# Mutating a minibinder against protein ninG

Target, protein ninG: MLSKKKKPAKTSSTANLKKKLDAVFSQYIRLRDMIPNTTVFRCISCGLIKPITQADCGHYVNRQHMATRYSEINCNAQCRSCNRFDEGNIQGYRRGLVRKYGEKQILILEAMKYETRKYTAFEYEALIAHYKREVNRILKERNLTIKCLTE

Starting binder: QKEEKELKELKERFRKIKKEYKELARKIQGMEELVKQNPRYESFGERMRQLRIIFEHGKDNLEQLEKLIEKYEKELEELKKKQ

The two are predicted to dock like this:
Amino acid sequence: MLSKKKKPAKTSSTANLKKKLDAVFSQYIRLRDMIPNTTVFRCISCGLIKPITQADCGHYVNRQHMATRYSEINCNAQCRSCNRFDEGNIQGYRRGLVRKYGEKQILILEAMKYETRKYTAFEYEALIAHYKREVNRILKERNLTIKCLTE
Amino acid sequence: QKEEKELKELKERFRKIKKEYKELARKIQGMEELVKQNPRYESFGERMRQLRIIFEHGKDNLEQLEKLIEKYEKELEELKKKQ
Repeated sequence: MLSKKKKPAKTSSTANLKKKLDAVFSQYIRLRDMIPNTTVFRCISCGLIKPITQADCGHYVNRQHMATRYSEINCNAQCRSCNRFDEGNIQGYRRGLVRKYGEKQILILEAMKYETRKYTAFEYEALIAHYKREVNRILKERNLTIKCLTE
Repeated sequence: QKEEKELKELKERFRKIKKEYKELARKIQGMEELVKQNPRYESFGERMRQLRIIFEHGKDNLEQLEKLIEKYEKELEELKKKQ
């Protein structure tokens, strides 16, 4: 397969805000799921403990679905093996979610993906500010810098 | 004088916006309580939390704007006193 997907040119401010929210939300999810007083996490899909530097922000319902893209239930730290090479290990992900939240919550989440959600610039800005505060709070509480996610 | 009239009109518009925002706050709180206490609406849990986040951002912006209006009101009063 030769295709590199060409993304359409995005010149609007909301496209830039979406990228900002994606980045800070991913940081929040990985820090949230890092085991306190360590630099490791348990992968939601395979259950293995791995260095936080190997964590992605994995989406159970695919991230293309805006209704669940920024759901704190739908997004969990997931190791690169599960996320990038095992097609997201969707069966393992679901079992992890059921253990974490119970089956009822996961059925609700699965039904939400069919809903339309369009964020305004104001809504993006609000969420960016919120998750920046949450990232900073976690880093301060644990005496870490954001580089913990990459080093 | 013209600047003072425009500021007075801006303050009146702002007062109306604050009143409407207080009414929205009450409505949002009622919706949050309904969702929290009624299993029928459990699917709205995350949506209500996100709505609260967005609302609080707007409330913070309104408070910042109010402080700026008060600052300029004081500066205009000081200029009046220098006559």

All structures and outcomes here come from computational prediction and may not reflect real binding.

## Ile53 to Val

Q: How does Ile53 to Val compare in affinity with the parent, the best design so far?

A: It is predicted to match the parent closely. On the binder's second helix, Ile53 rests against target Leu127 and His130. The shorter Val keeps only His130, apparently enough. A tie leaves the parent in place, here the starting design.

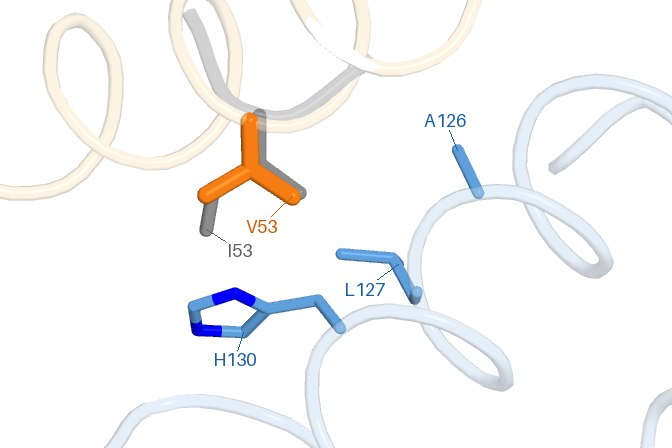
Ile53 to Val near target Ala126, Leu127 and His130, with the old side chain gray, the new orange and target residues blue. Throughout, dashed lines are the polar contacts of just the one model drawn; a bond that most other predictions lack is treated as absent in the text.

## Ile54 to Val

Q: Does Ile54 to Val improve binding?

A: No, the prediction is a regression. Both side chains meet target Phe122, Glu123 and Ala126, but Val may fill the space less well. Farther along the helix, the binder loses hydrogen bonds to target Gln105 and Ser71 while gaining others.

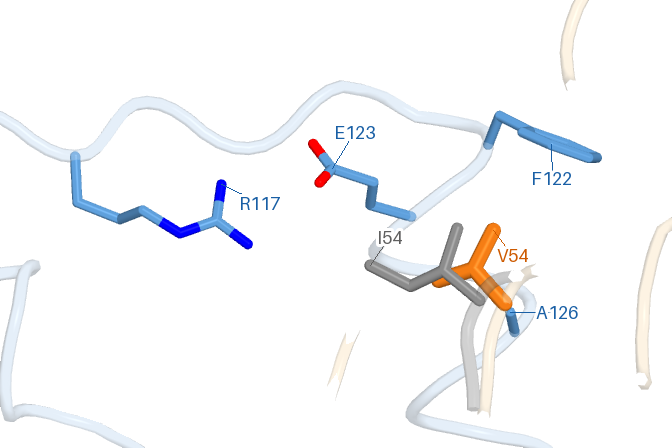
Ile54 to Val beside target Phe122, Glu123 and Ala126.

## Ile53 to Asn

Q: Could you tell me whether Ile53 to Asn improves affinity?

A: No, predicted affinity drops. Asn hydrogen-bonds to target His130 and gives up target Leu127. Val lost that leucine harmlessly, so the likelier cost is putting a polar amide where a nonpolar group sat.

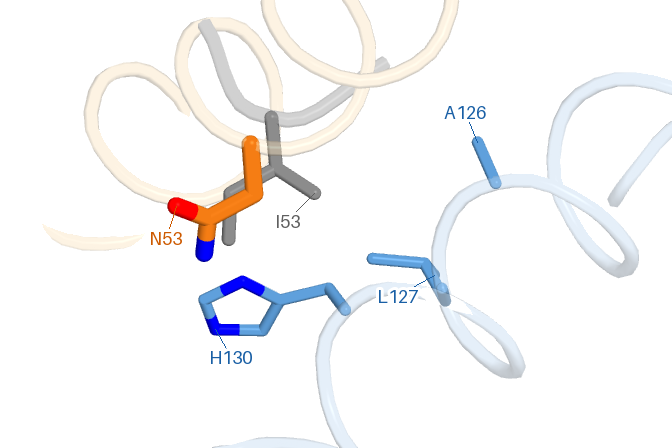
Ile53 to Asn beside target Leu127 and His130.

## Gln50 to Tyr

Q: Would Gln50 to Tyr be a gain or a loss?

A: A large predicted loss. Binder Gln50 hydrogen-bonds to target Arg117 and Tyr119 and lies against Tyr119 and Leu127. Tyr keeps that packing and adds target Tyr70, but bonds instead to Tyr131 and the Tyr70 backbone, and the binder moves. Accommodating the hydroxyl may force an awkward fit.

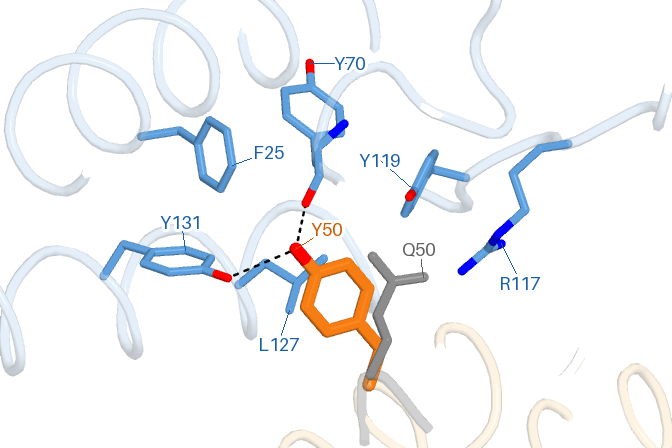
Gln50 to Tyr among target Tyr70, Arg117, Tyr119, Leu127 and Tyr131.

## Glu42 to Arg, Glu46 to Asp, Arg47 to Asn, Gln50 to Glu

Q: Is the binder worse than the parent after these mutations?

A: Yes, it is predicted to bind far worse. Binder positions 42 and 47 lose their salt bridges to target Lys104 and Glu115. The shorter Asp46 holds target Ser71 but lets go of Glu72 and Ile73. Glu50 gains a salt bridge to target Arg117, which apparently cannot compensate.

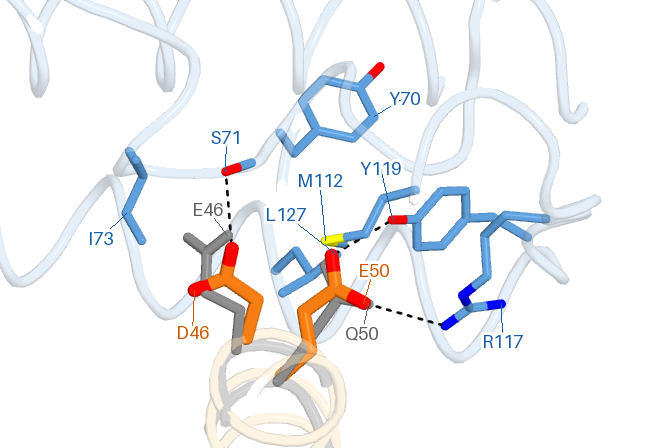
Gln50 to Glu and Glu46 to Asp near target Ser71, Ile73, Arg117 and Tyr119.

## Glu42 to Leu, Arg49 to Glu, Ile53 to Val, Ile54 to Glu

Q: How does this mutant compare with the parent?

A: It falls far short in the prediction, with no reliable placement on the target. Plausibly, binder Glu49 repels target Glu72, the former partner of Arg49, and binder Glu54 puts charge against target Phe122 and Glu123. Neither idea is tested alone.

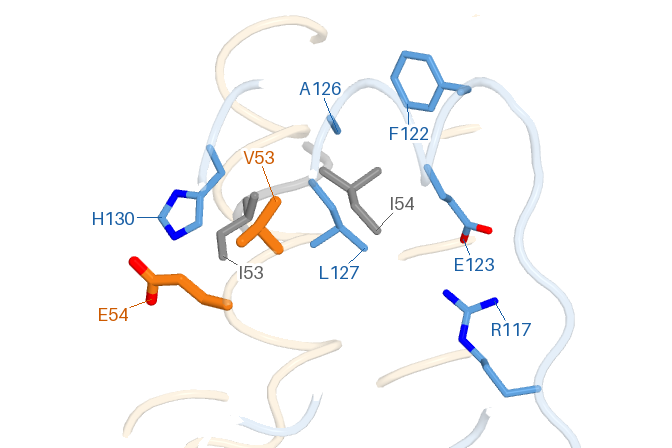
Ile53 to Val and Ile54 to Glu near target Phe122, Glu123, Leu127 and His130.

## Tyr41 to Asn, Gln50 to Phe, Glu56 to Asp, His57 to Gly

Q: Does this combination improve binding?

A: Yes, it is a predicted improvement and becomes the parent. Binder Phe50 trades hydrogen bonds for a place among target Tyr70, Tyr119 and Leu127, with no hydroxyl to satisfy. Asp56 bonds to target His130 and Arg133, where Glu had no lasting partner. Loop position 41 stays uninvolved.

Gly57 removes a ring that lay against target Phe122 and Ala126, perhaps making room. The binder resettles and its first helix engages: Arg13 pairs with target Glu125, while Ile17 and Glu20 meet target Phe122. No single mutation can be credited.

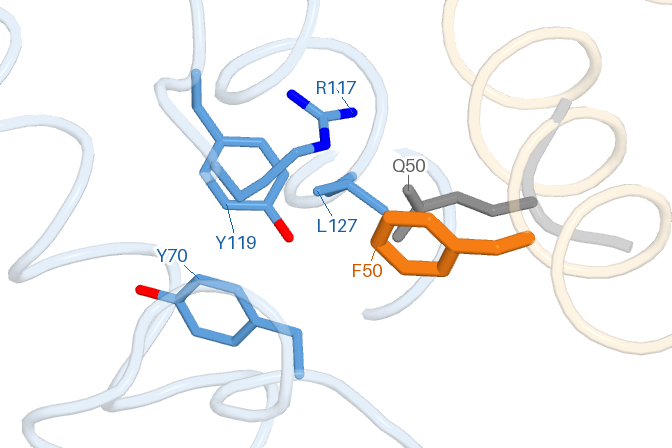
Gln50 to Phe among target Tyr70, Arg117, Tyr119 and Leu127.

## Arg13 to Met

Q: Can you say whether Arg13 to Met improves affinity?

A: No, predicted affinity drops sharply. Uncharged Met cannot keep the salt bridge to target Glu125. The binder slips, also losing the link between its Asp60 and target Arg133. This suggests Arg13 anchors the arrangement.

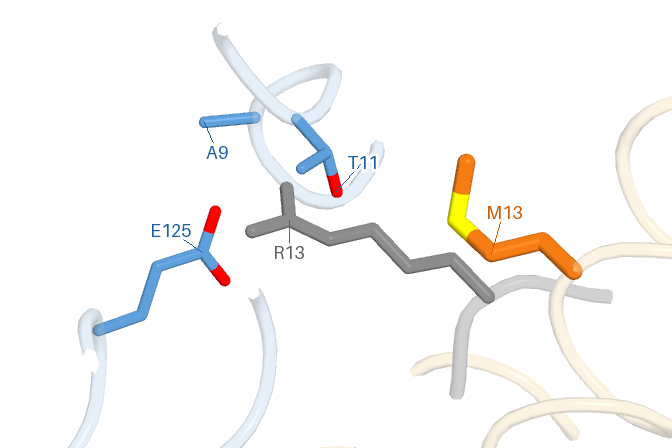
Arg13 to Met near target Ala9, Thr11 and Glu125.

## Glu46 to Met

Q: Would Glu46 to Met be a gain or a loss?

A: A predicted gain, making this mutant the parent. Binder Glu46 touches target Ile73 and hydrogen-bonds to Gln105. Met lies against both and reaches target Ile108, while binder Glu42 takes over the bond to Gln105. A flexible, nonpolar chain probably suits these isoleucines better than a charge, even though binder Arg49 loses its salt bridge to target Glu72.

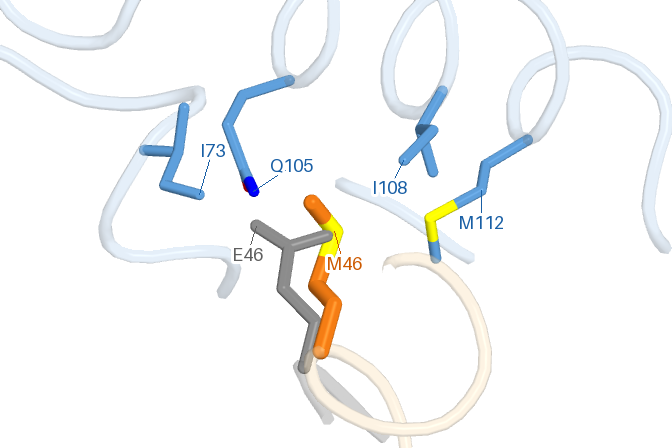
Glu46 to Met among target Ile73, Gln105, Ile108 and Met112.

## Glu75 to Ile

Q: Is the binder worse after Glu75 to Ile?

A: No, it is predicted to bind about the same, so the parent stays. Glu75, late in the second helix, only grazes target Leu2, and Ile finds no lasting partner.

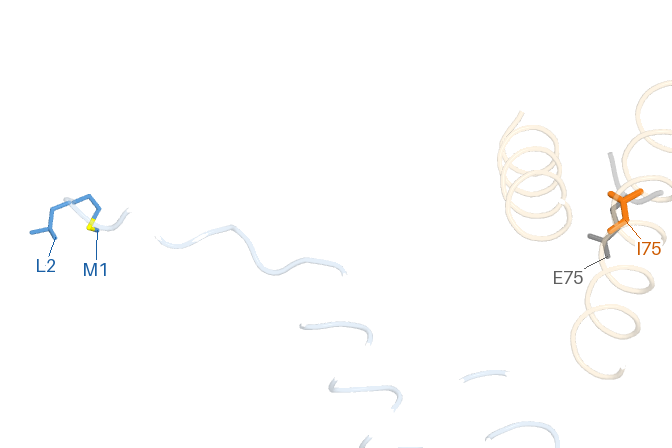
Glu75 to Ile near target Met1 and Leu2.

## Arg40 to Asp, Met46 to Trp, Ile53 to Gln, Asp56 to Leu

Q: How does this mutant's affinity compare with the parent's?

A: It is predicted to fall far short. Binder Trp46 extends to target Leu109 and Met112, Gln53 hydrogen-bonds to target Glu72 and Tyr131, and loop position 40 still just brushes target Lys104. However, Leu56 abandons target His130 and Arg133. That loss, a polar residue at 53 or the bulk of Trp could each contribute.

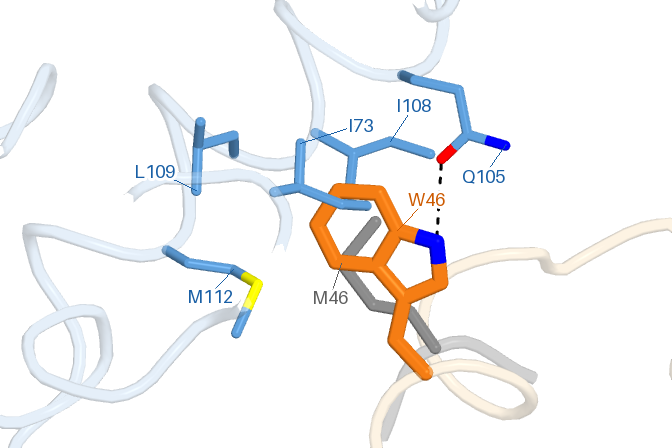
Met46 to Trp among target Ile73, Gln105, Ile108, Leu109 and Met112.

## Arg13 to Val, Arg49 to Leu, Phe50 to Ile, Glu75 to Tyr

Q: Do these mutations improve binding?

A: No, they give a large predicted regression and an uncertain binding position. Removing binder Arg13, already costly alone, may suffice. The ring that sat between target Tyr70 and Tyr119 also goes, whereas binder positions 49 and 75 had little contact to lose.

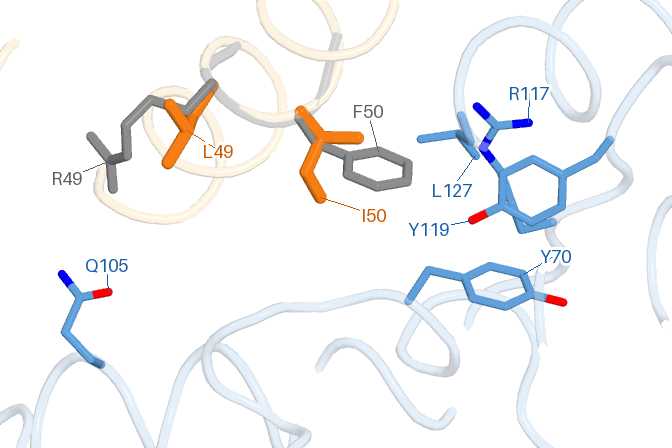
Phe50 to Ile and Arg49 to Leu, overlaid on the parent's pose, near target Tyr70, Gln105 and Tyr119.

## Arg13 to Phe, Glu42 to His, Asp56 to Gln, Gly58 to Trp

Q: Could you tell me whether this set improves affinity?

A: No, predicted affinity drops steeply, and no dependable complex emerges. The binder gives up the charges that paired with target Glu125, Lys104 and Arg133. Its Trp58 may also crowd target Phe122 and Ala126, which Gly only skimmed.

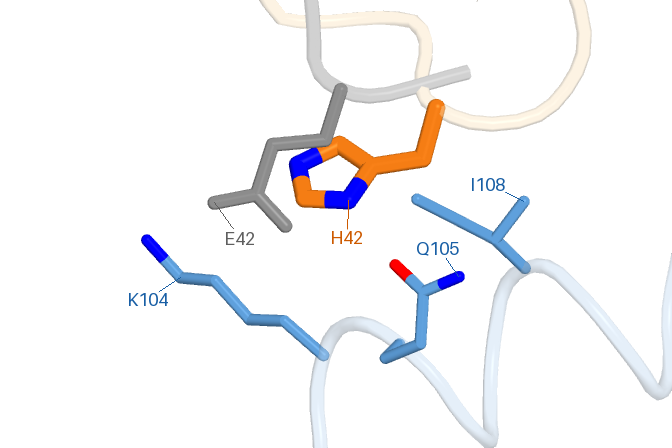
Glu42 to His near target Lys104, Gln105 and Ile108.

## Ile17 to Leu

Q: Would Ile17 to Leu be a gain or a loss?

A: Neither, by prediction, and the parent stays. Both side chains reach from the binder's first helix to target Phe122, which seems to accept either nonpolar shape.

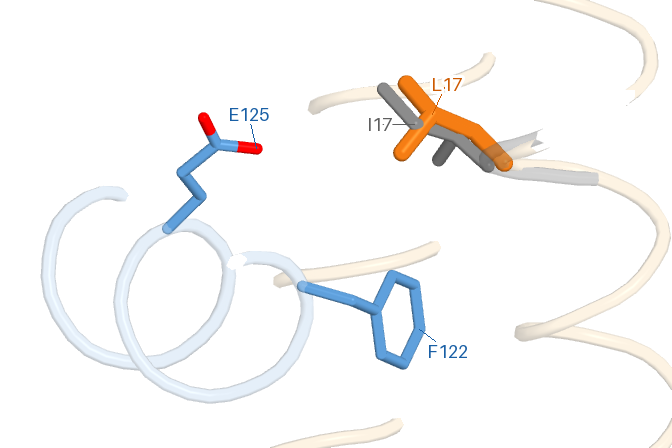
Ile17 to Leu near target Phe122 and Glu125.

## Glu42 to Leu, Ile54 to Met, Asp60 to Tyr, Leu79 to Glu

Q: Is the binder worse after these mutations?

A: No, modelled binding is about the same, so none is kept. Binder Leu42 and Tyr60 replace salt bridges to target Lys104 and Arg133 with packing. Met54 keeps the parent's contacts with target Glu123 and Leu127, and Glu79 bonds to the backbone of target Met1. Those two salt bridges look replaceable, though gains and losses may cancel.

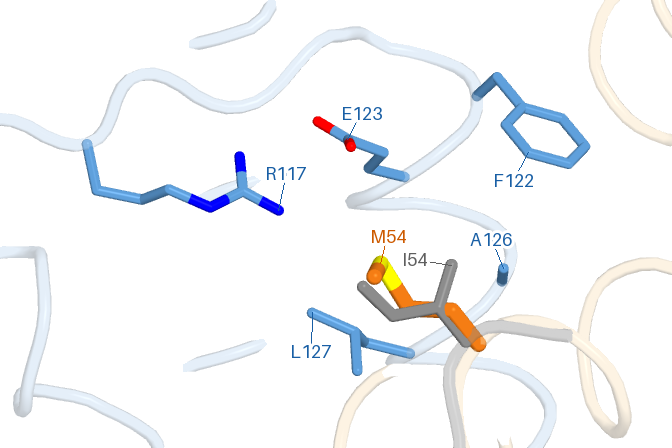
Ile54 to Met near target Phe122, Glu123, Ala126 and Leu127.

## Ile17 to Asn, Glu42 to Phe, Gly57 to Tyr, Asn61 to Lys

Q: How does this mutant compare with the parent?

A: It falls far short in predicted affinity. Binder Asn17 still touches target Phe122, but Phe42 loses target Lys104, and Lys61 loses the hydrogen bond to the target's Glu125 backbone. Tyr57 presses against target Phe122, Glu125, Ala126 and Ala129. Its bulk may explain why the binder moves and the Arg13 salt bridge breaks.

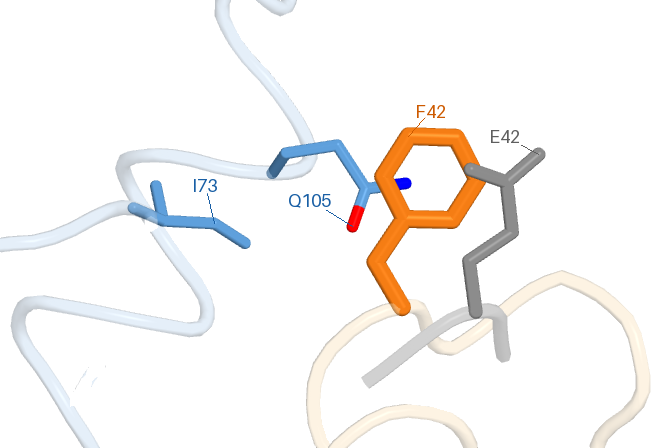
Glu42 to Phe near target Ile73 and Gln105, with the old binder overlaid on the new pose.

## Leu10 to Phe, Glu42 to Ala, Phe50 to Tyr, Asp56 to Tyr

Q: Does this combination improve binding?

A: No, it is a large predicted regression, with the binder's placement unresolved. The charges facing target Lys104 and Arg133 disappear, and the side chain beside target Pro8 grows. Binder Tyr50 fared badly before, but blame cannot be assigned here.

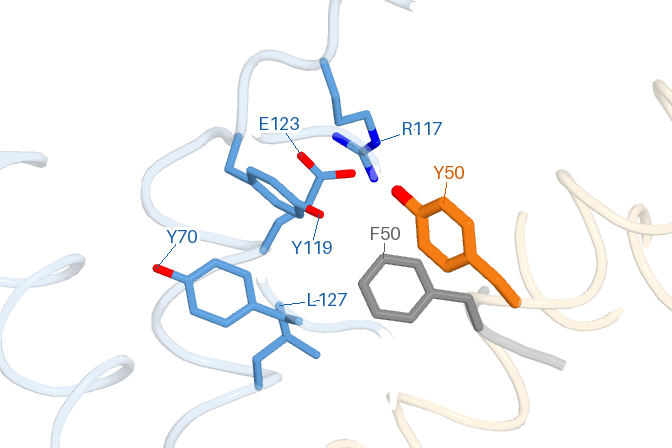
Phe50 to Tyr, overlaid on the parent's pose, near target Tyr70, Tyr119 and Leu127.

## Glu75 to Asp

Q: Can you say whether Glu75 to Asp improves affinity?

A: No, predicted affinity is steady, and the parent stays. Asp rests against target Leu2, which Glu only grazed. As with Ile, this peripheral position seems to matter little.

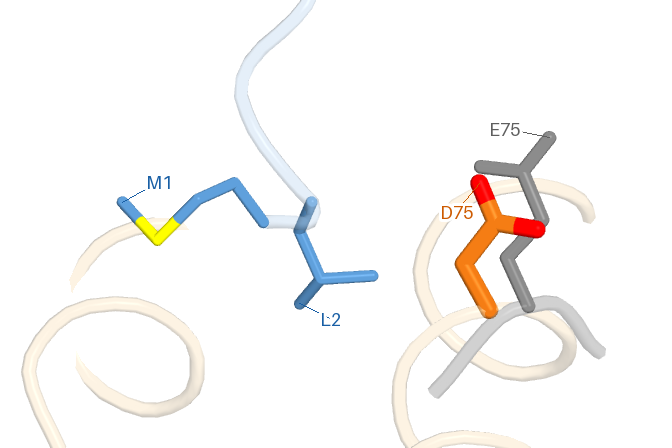
Glu75 to Asp near target Met1 and Leu2.

## Glu20 to Phe, Tyr21 to Phe, Glu42 to Lys, Ile54 to Tyr

Q: Would these mutations be a gain or a loss?

A: A large predicted loss, with no trustworthy pose to inspect. Binder positions 20 and 21 both border target Phe122, and Phe20 cannot keep the side-chain hydrogen bond to target Thr120. Binder Lys42 may repel target Lys104, and Tyr54 may crowd target Glu123 and Leu127.

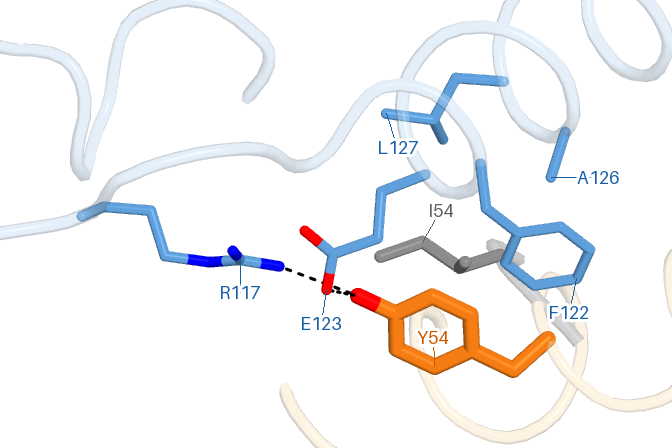
Ile54 to Tyr near target Phe122, Glu123 and Leu127.

## What ninG wants from a binder

The best design carries Tyr41 to Asn, Glu46 to Met, Gln50 to Phe, Glu56 to Asp and His57 to Gly. It is predicted to bind far better than the start, with a confidently modelled interface.

Final binder: QKEEKELKELKERFRKIKKEYKELARKIQGMEELVKQNPRNESFGMRMRFLRIIFDGGKDNLEQLEKLIEKYEKELEELKKKQ

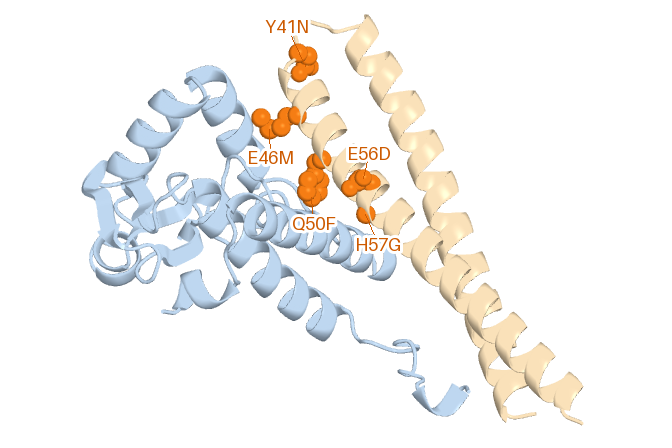
The final complex, target pale blue and binder pale orange, with side chains that differ from the start as orange spheres.

The predictions favor a nonpolar run along the binder's second helix: Met46 against target Ile73 and Ile108, Phe50 among target Tyr70, Tyr119 and Leu127, Ile53 against target His130 and Tyr131, and Ile54 against target Glu123 and Leu127. On the first helix, Ile or Leu at 17 joins Glu20, Tyr21 and Leu24 around target Phe122.

They also favor complementary charges around that core. Binder Arg13 opposite target Glu125 has the clearest support. Binder Asp56 and Asp60 face target Arg133, Glu42 faces target Lys104, and Arg47 faces target Glu115, though positions 42 and 60 tolerate packing instead in one combination. Position 75 seems indifferent.

The predictions argue against removing Arg13, placing Tyr at 50, making 53 polar or shortening 54 to Val. On weaker evidence from combined mutations, they also discourage losing Asp56 or adding bulk at 57 and 58.